The binder covered a patch of the antibiotic biosynthesis monooxygenase from Sphingomonadales where helices and their connecting loops meet β-strands, a surface that mixes aromatic, aliphatic and charged side chains.

Target sequence: MLATFFEWRIRPGRETQFREGWDAMTRLLLKENSHGSALFTNEAGHFCAFARWPDRAARDAAFAALAGTEIAAGPYDAMRDAMEREVQRMDLDLVSDLWCPPAPDPVNGRTP

Starting sequence of the 74-residue helical minibinder: NNYSAATLRIIIKTIMQIIFFLMFFGAEGLKGDPGVTPEDIEYLSSAANRNKMLKKLEKELEKAEKELAEAEAQ

Co-folded model of the target and the binder:
């Protein structure tokens, strides 16, 4: 299993725009064989994400399927316009998986 | 050069695809794409260089979009 870690600095005042685009993009990727992702902030106020995939080939295929499509254009534009810069990126190979998802959201019944 | 509206649409789509891959994928995923050289791939191995390339491509995209609007307005 592959995870890609991203860290972005967001243009001041564009945090909601980035998060909404990121959410929409992530939902599209779930349809393209993603194992999901989560978005965090760090002490510097940057957005950080861990995106999980079966392997590198599955990740590459998912982004190739979405690149340049109209369905991805809105989420892509929202993220790009909100992004000040990429701080770092790193691919990670799974060694041990003890991740425990939070309990389902009782308001909407969604499972994380 | 003055490109046709149809040619400008292809150029814009290609730039958007390159930016999309650059944001989410690695420089290696751009291998073989139009306008991406082996030197570009090596250059794009760092976050600083990726940020610079994104800014360059955004400027080129904005220029191409302006040219398309002018071509469609005559």
């Amino acid at each position: 299993m592959l995870a890609t870690f991203f860290e972005w600095r967001i243009r001041p005042g564009r945090e909601t725009q980035f998060r909404e685009g990121w959410d929409a993009m992530t939902r599209l990727l779930l349809k393209e064989n993603s194992h999901g992702s989560a978005l965090f902030t760090n002490e510097a106020g940057h957005f950080c994400a861990f995106a999980r995939w079966p392997d590198r080939a599955a990740r590459d295929a998912a982004f190739a399927a979405l690149a340049g499509t109209e369905i991805a254009a809105g989420p892509y534009d929202a993220m790009r316009d909100a992004m000040e810069r990429e701080v770092q990126r790193m691919d990670l190979d799974l060694v041990s998986d003890l991740w425990c998802p939070p309990a389902p959201d009782p308001v909407n019944g969604r499972t994380p | 050069n003055n490109y046709s509206a149809a040619t400008l649409r292809i150029i814009i789509k290609t730039i958007m695809q390159i930016i999309f891959f650059l944001m989410f994928f690695g420089a290696e995923g751009l291998k073989g794409d139009p306008g991406v050289t082996p030197e570009d791939i090596e250059y794009l191995s760092s976050a600083a260089n990726r940020n610079k390339m994104l800014k360059k491509l955004e400027k080129e995209l904005e220029k191409a979009e302006k040219e398309l609007a002018e071509a469609e307005a005559q």

All structures here were computed, and every effect on binding is a prediction drawn from the modelled interface, with nothing measured. Each candidate was compared with the parent sequence, the best design up to that point.

## Candidate 1: M23→Q

In the binder's first helix, M23 lay against target Y76, M79, R80 and M83, with a backbone hydrogen bond to R89. With glutamine there, predicted affinity decreased, and the binder could no longer be placed reliably. A polar amide probably suited this largely hydrophobic site poorly.

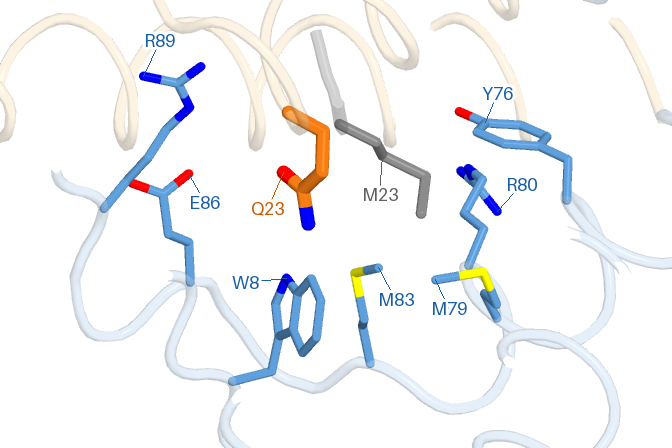
M23→Q near target Y76, M79, R80 and M83, with the old side chain gray, the new one orange and target residues blue. Here and below, any dashes link polar atoms that lie close in one sampled model; the text goes by what most predictions agree on, which may be fewer bonds.

## Candidate 2: I19→R

A turn earlier in the same helix, I19 rested on target Y76. Arginine improved predicted binding, and this became the parent sequence. R19 still lay against Y76, adding a backbone hydrogen bond to it and a salt bridge to target D77. Its long stem apparently covered the ring while its charged tip reached the neighbouring acid.

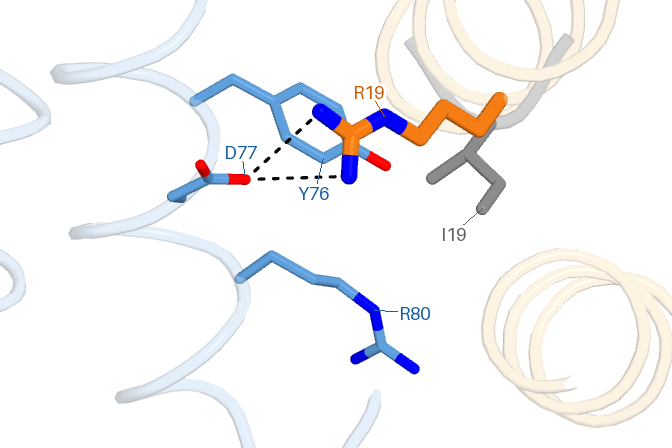
I19→R beside target Y76, D77 and R80.

## Candidate 3: M23→L

Leucine replaced the binder methionine that contacted target Y76, M79, R80 and M83. Predicted binding was reduced. L23 kept Y76 and M83 but lost M79 and R80. Taken with the glutamine result, this suggests that the site favors methionine's flexible, unbranched reach as well as its hydrophobicity.

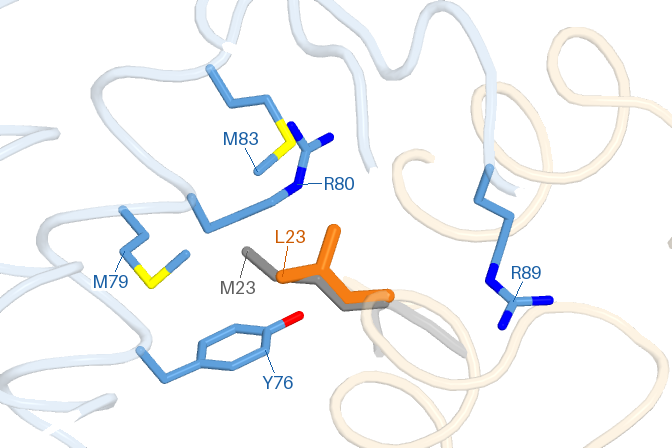
M23→L among target Y76, M79, R80 and M83.

## Candidate 4: N51→G

On the binder's third helix, N51 touched target R85 and E86 and hydrogen-bonded to the E86 backbone. Glycine left predicted binding essentially unchanged, and asparagine stayed. G51 only grazed target R80, so the asparagine's contacts seem to have contributed little net benefit.

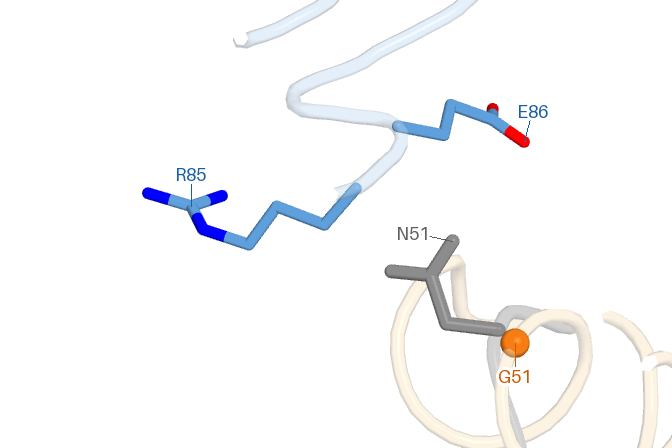
N51→G next to target R85 and E86.

## Candidate 5: A47→R

Binder A47, also in the third helix, sat against target E86. Predicted affinity decreased with arginine, and no dependable binding arrangement emerged. Although a nearby acid could in principle pair with it, so long a side chain may have been hard to accommodate against the strand.

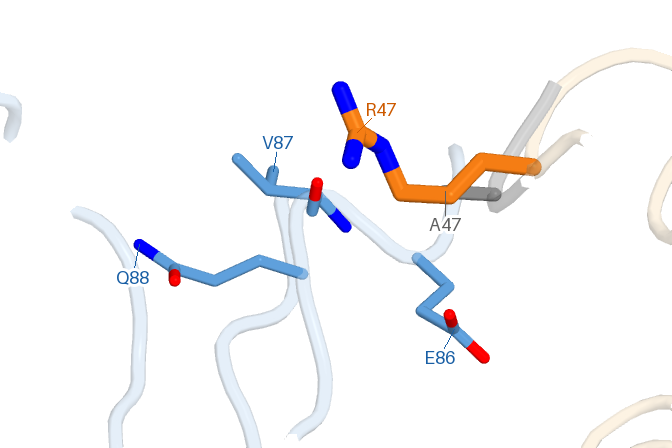
A47→R facing target E86, V87 and Q88.

## Candidate 6: F25→G

At the end of the binder's first helix, F25 contacted target R59, D60 and F63. Removing its side chain increased predicted affinity, and the mutation was carried forward. G25 made a backbone hydrogen bond to target R89, while binder F21 lost contact with target A67. The ring may have fitted awkwardly among charged neighbours, or glycine may have let the helix end more comfortably.

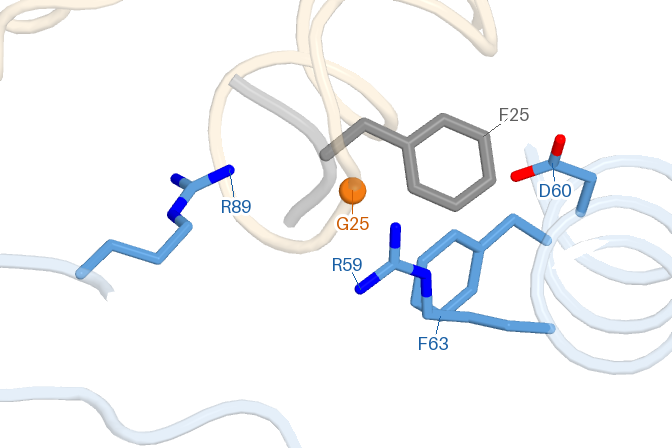
F25→G with target R59, D60, F63 and R89.

## Candidate 7: K55→D + E58→D

Both third-helix positions faced target R80: K55 brushed it, and E58 lay against it in a salt bridge. Predicted binding improved, and the pair joined the parent sequence. Each aspartate formed a salt bridge with R80. Elsewhere, binder K13 reached target G68, binder F21 regained target A67, and binder F20 left target Y76. Exchanging a positive charge for a negative one beside an arginine is a plausible cause, though neither mutation was tested alone.

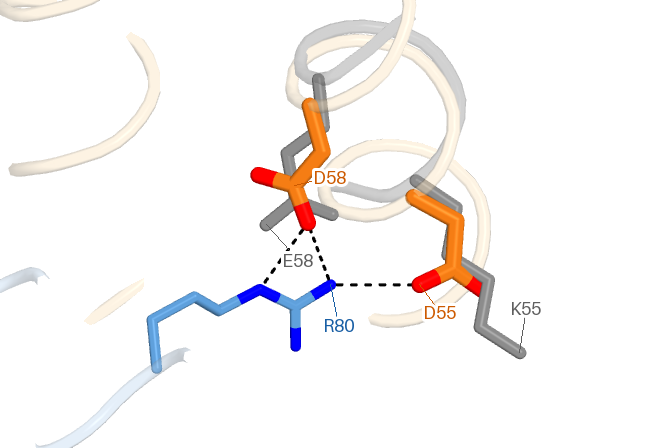
K55→D + E58→D around target R80.

## Candidate 8: D33→I

D33 lay in a binder loop with no persistent contact to the target. Isoleucine increased predicted affinity and was retained. It made no lasting contact either, but backbone hydrogen bonding to target R89 shifted from binder L22 and M23 to F24. Binder R19 also lost its hydrogen bond to target Y76, and binder E28 approached the like-charged target D91. These shifts do not explain the gain.

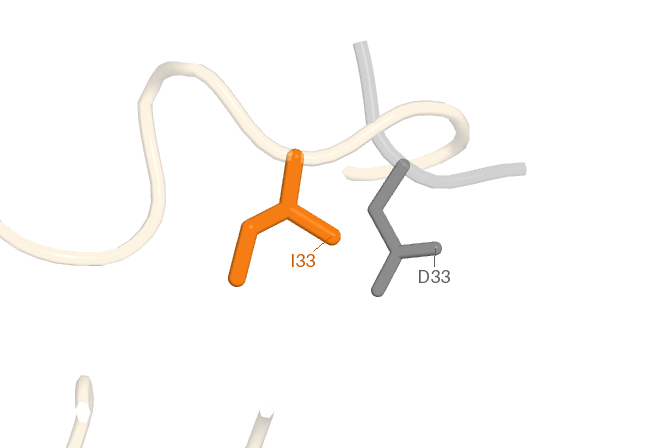
D33→I, with no target residue near enough to be drawn.

## Candidate 9: R19→M

Binder R19 now leaned on target Y76 and paired with D77. Substituting methionine reduced predicted binding. M19 preserved the contact with the ring but could not form the salt bridge, which suggests that arginine's charge mattered beyond its length.

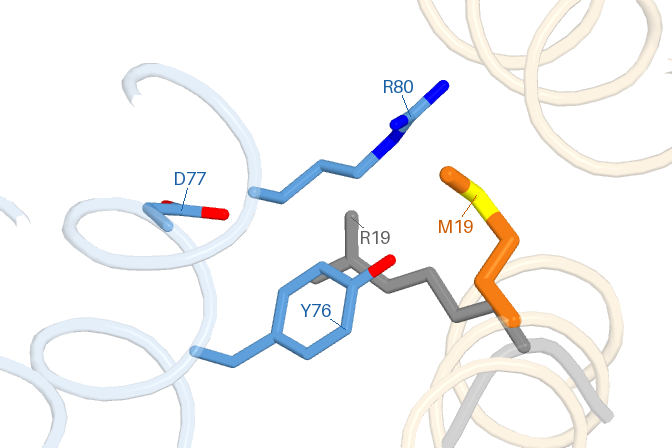
R19→M alongside target Y76, D77 and R80.

## Candidate 10: A47→V

In this parent sequence, binder A47 only skimmed target E86, V87 and Q88. Predicted affinity was about the same with valine, which was not adopted. V47 fitted more closely against E86 and V87, so there appeared to be room for modest bulk but little reward for it.

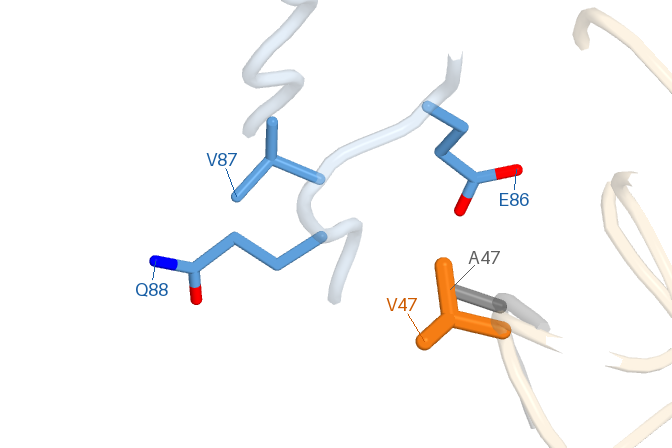
A47→V opposite target E86, V87 and Q88.

## Candidate 11: N51→E

Glutamate took the place of binder N51, which still touched target R85 and E86 and bonded to the latter's backbone. The result was a decrease in predicted affinity. E51 gave up those contacts for a salt bridge with target R80. Since glycine had lost them without penalty, the added charge is the likelier problem, perhaps repelling target E86 or competing with the binder's aspartates for R80.

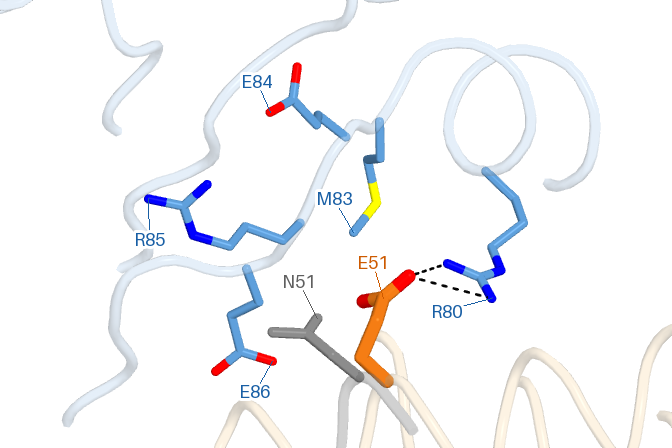
N51→E near target R80, R85 and E86.

## Candidate 12: M16→T

M16, in the binder's first helix, lay over G68 in a target loop. Predicted binding was reduced by threonine. T16 still touched G68, so the contacts offer no clear explanation, although a β-branched residue is generally less favorable in a helix.

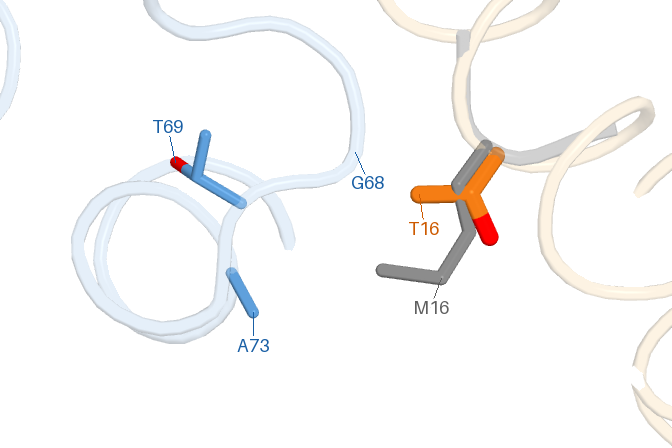
M16→T by target G68, T69 and A73.

## Candidate 13: G26→D + K31→L + A47→L

In the binder loop, G26 grazed target R89 and K31 had no regular partner, while A47 on the third helix lightly touched target E86, V87 and Q88. Together the mutations decreased predicted affinity. D26 formed salt bridges with target R56 and R59 but sat near D91. Binder L31 stayed free, L47 pressed against the strand, and R50 lost its salt bridge to target E86. Repulsion from D91 or that lost pairing may have outweighed the gains, but no single mutation can be blamed.

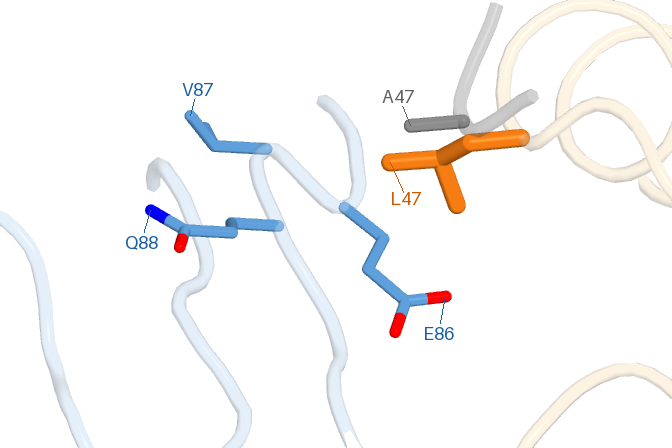
A47→L against target E86, V87 and Q88.

## Candidate 14: G25→R + G26→N + E28→D

Binder G25 had a backbone hydrogen bond to target R89, which G26 just reached, and binder E28 paired with target R56 close to D91. Predicted binding was reduced for this combination. R25 kept the backbone bond, touched target F63 and formed a salt bridge with D60, while N26 hydrogen-bonded to target D91. Binder D28 disengaged, however, and binder M23 and F24 lost target M79 and Y76, respectively. The new polar contacts may have come at the expense of hydrophobic packing.

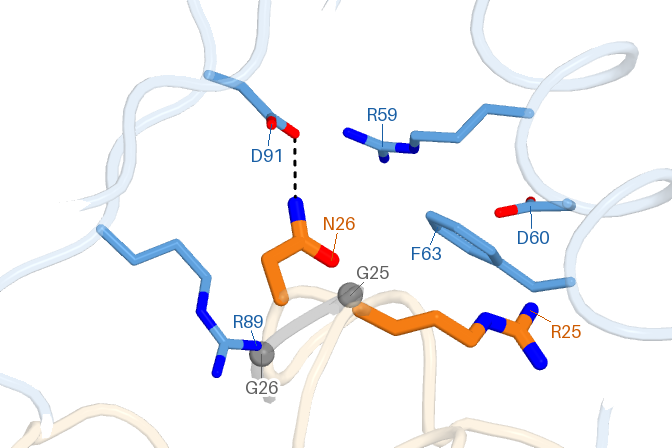
G25→R + G26→N near target D60, F63, R89 and D91.

## Candidate 15: R19→G

This mutation removed the binder side chain that spanned target Y76 and D77. Predicted affinity decreased. G19 scarcely reached Y76, and the salt bridge was gone. That loss fits the methionine result, and glycine in mid-helix may also have loosened the backbone.

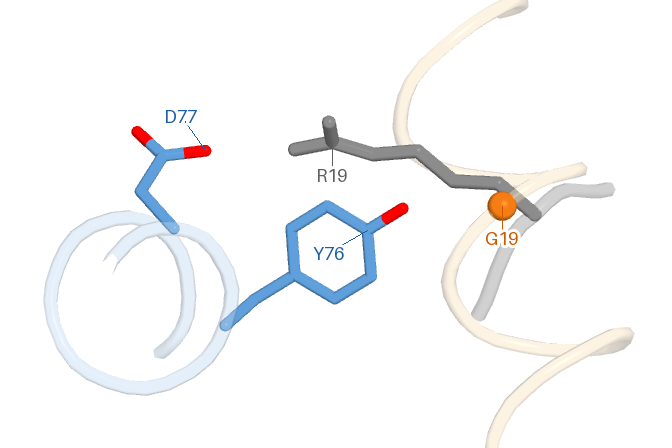
R19→G beside target Y76 and D77.

## Candidate 16: F20→L + F21→R + D58→G

Binder F20 nestled among target M25, F63, L66 and A67, binder F21 covered target F63, A64 and A67, and binder D58 paired with target R80. Changing all three reduced predicted binding. L20 lost M25 and picked up target Y76, R21 retained only A64, and G58 had no stable partner. Poorer hydrophobic coverage and the missing salt bridge could each have contributed.

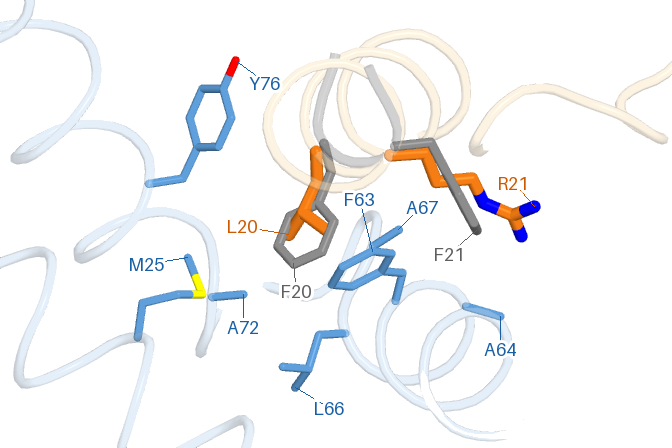
F20→L + F21→R among target M25, F63, A64, L66, A67 and Y76.

## Candidate 17: T14→R + F21→L + L54→Y

In the binder's first helix, T14 made no sustained contact and F21 lay on target F63, A64 and A67. In its third, L54 touched target R80. Predicted affinity increased, and all three mutations were kept. R14 remained unengaged, L21 held F63 and A67, and Y54 lay against target R80 and M83 while hydrogen-bonding to E86. Binder F20 also gained target A72, and binder M23 exchanged target M79 for R80. Tyrosine's broad ring and polar tip offer an appealing explanation, but its effect was not isolated.

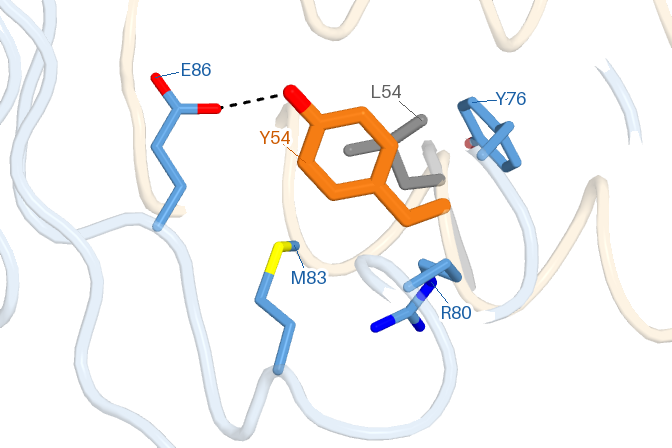
L54→Y with target Y76, R80, M83 and E86.

## What the predictions favor

Candidate 17 was the best design overall, with predicted binding far better than at the start. It carried T14→R + I19→R + F21→L + F25→G + D33→I + L54→Y + K55→D + E58→D.

Final sequence: NNYSAATLRIIIKRIMQIRFLLMFGGAEGLKGIPGVTPEDIEYLSSAANRNKMYDKLDKELEKAEKELAEAEAQ

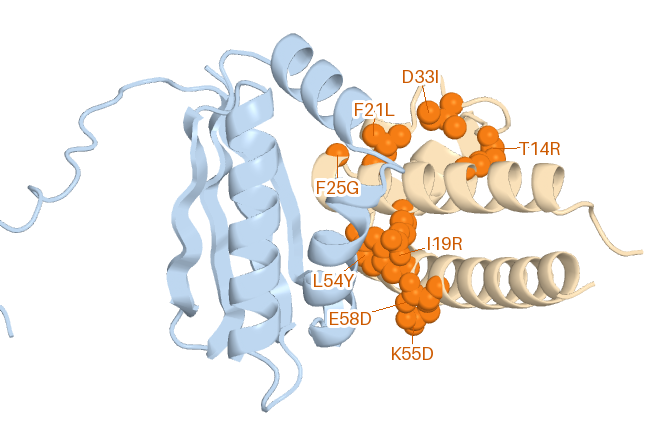
The final complex, with the target pale blue, the binder pale orange and side chains that differ from the start as orange spheres.

The predictions favored a hydrophobic face on the binder's first helix. In the confidently modelled final interface, F20 and F24 covered target M25 and F63, with binder L21 alongside, and binder M23 met target Y76, R80 and M83. Methionine was preferred to the alternatives tried at binder positions 16 and 23, and glycine to phenylalanine at 25, where the backbone bonded to target R89.

Around that core, the predictions favored complementary charges: arginine at binder position 19 for target D77, and aspartates at 55 and 58 for target R80. Binder R50 and Y54 engaged target E86, while the preference for isoleucine at binder position 33 remained unexplained. The changes to avoid, on these predictions, were a polar or branched residue at binder position 23, loss of the positive charge at 19, threonine at 16, arginine at 47 and glutamate at 51.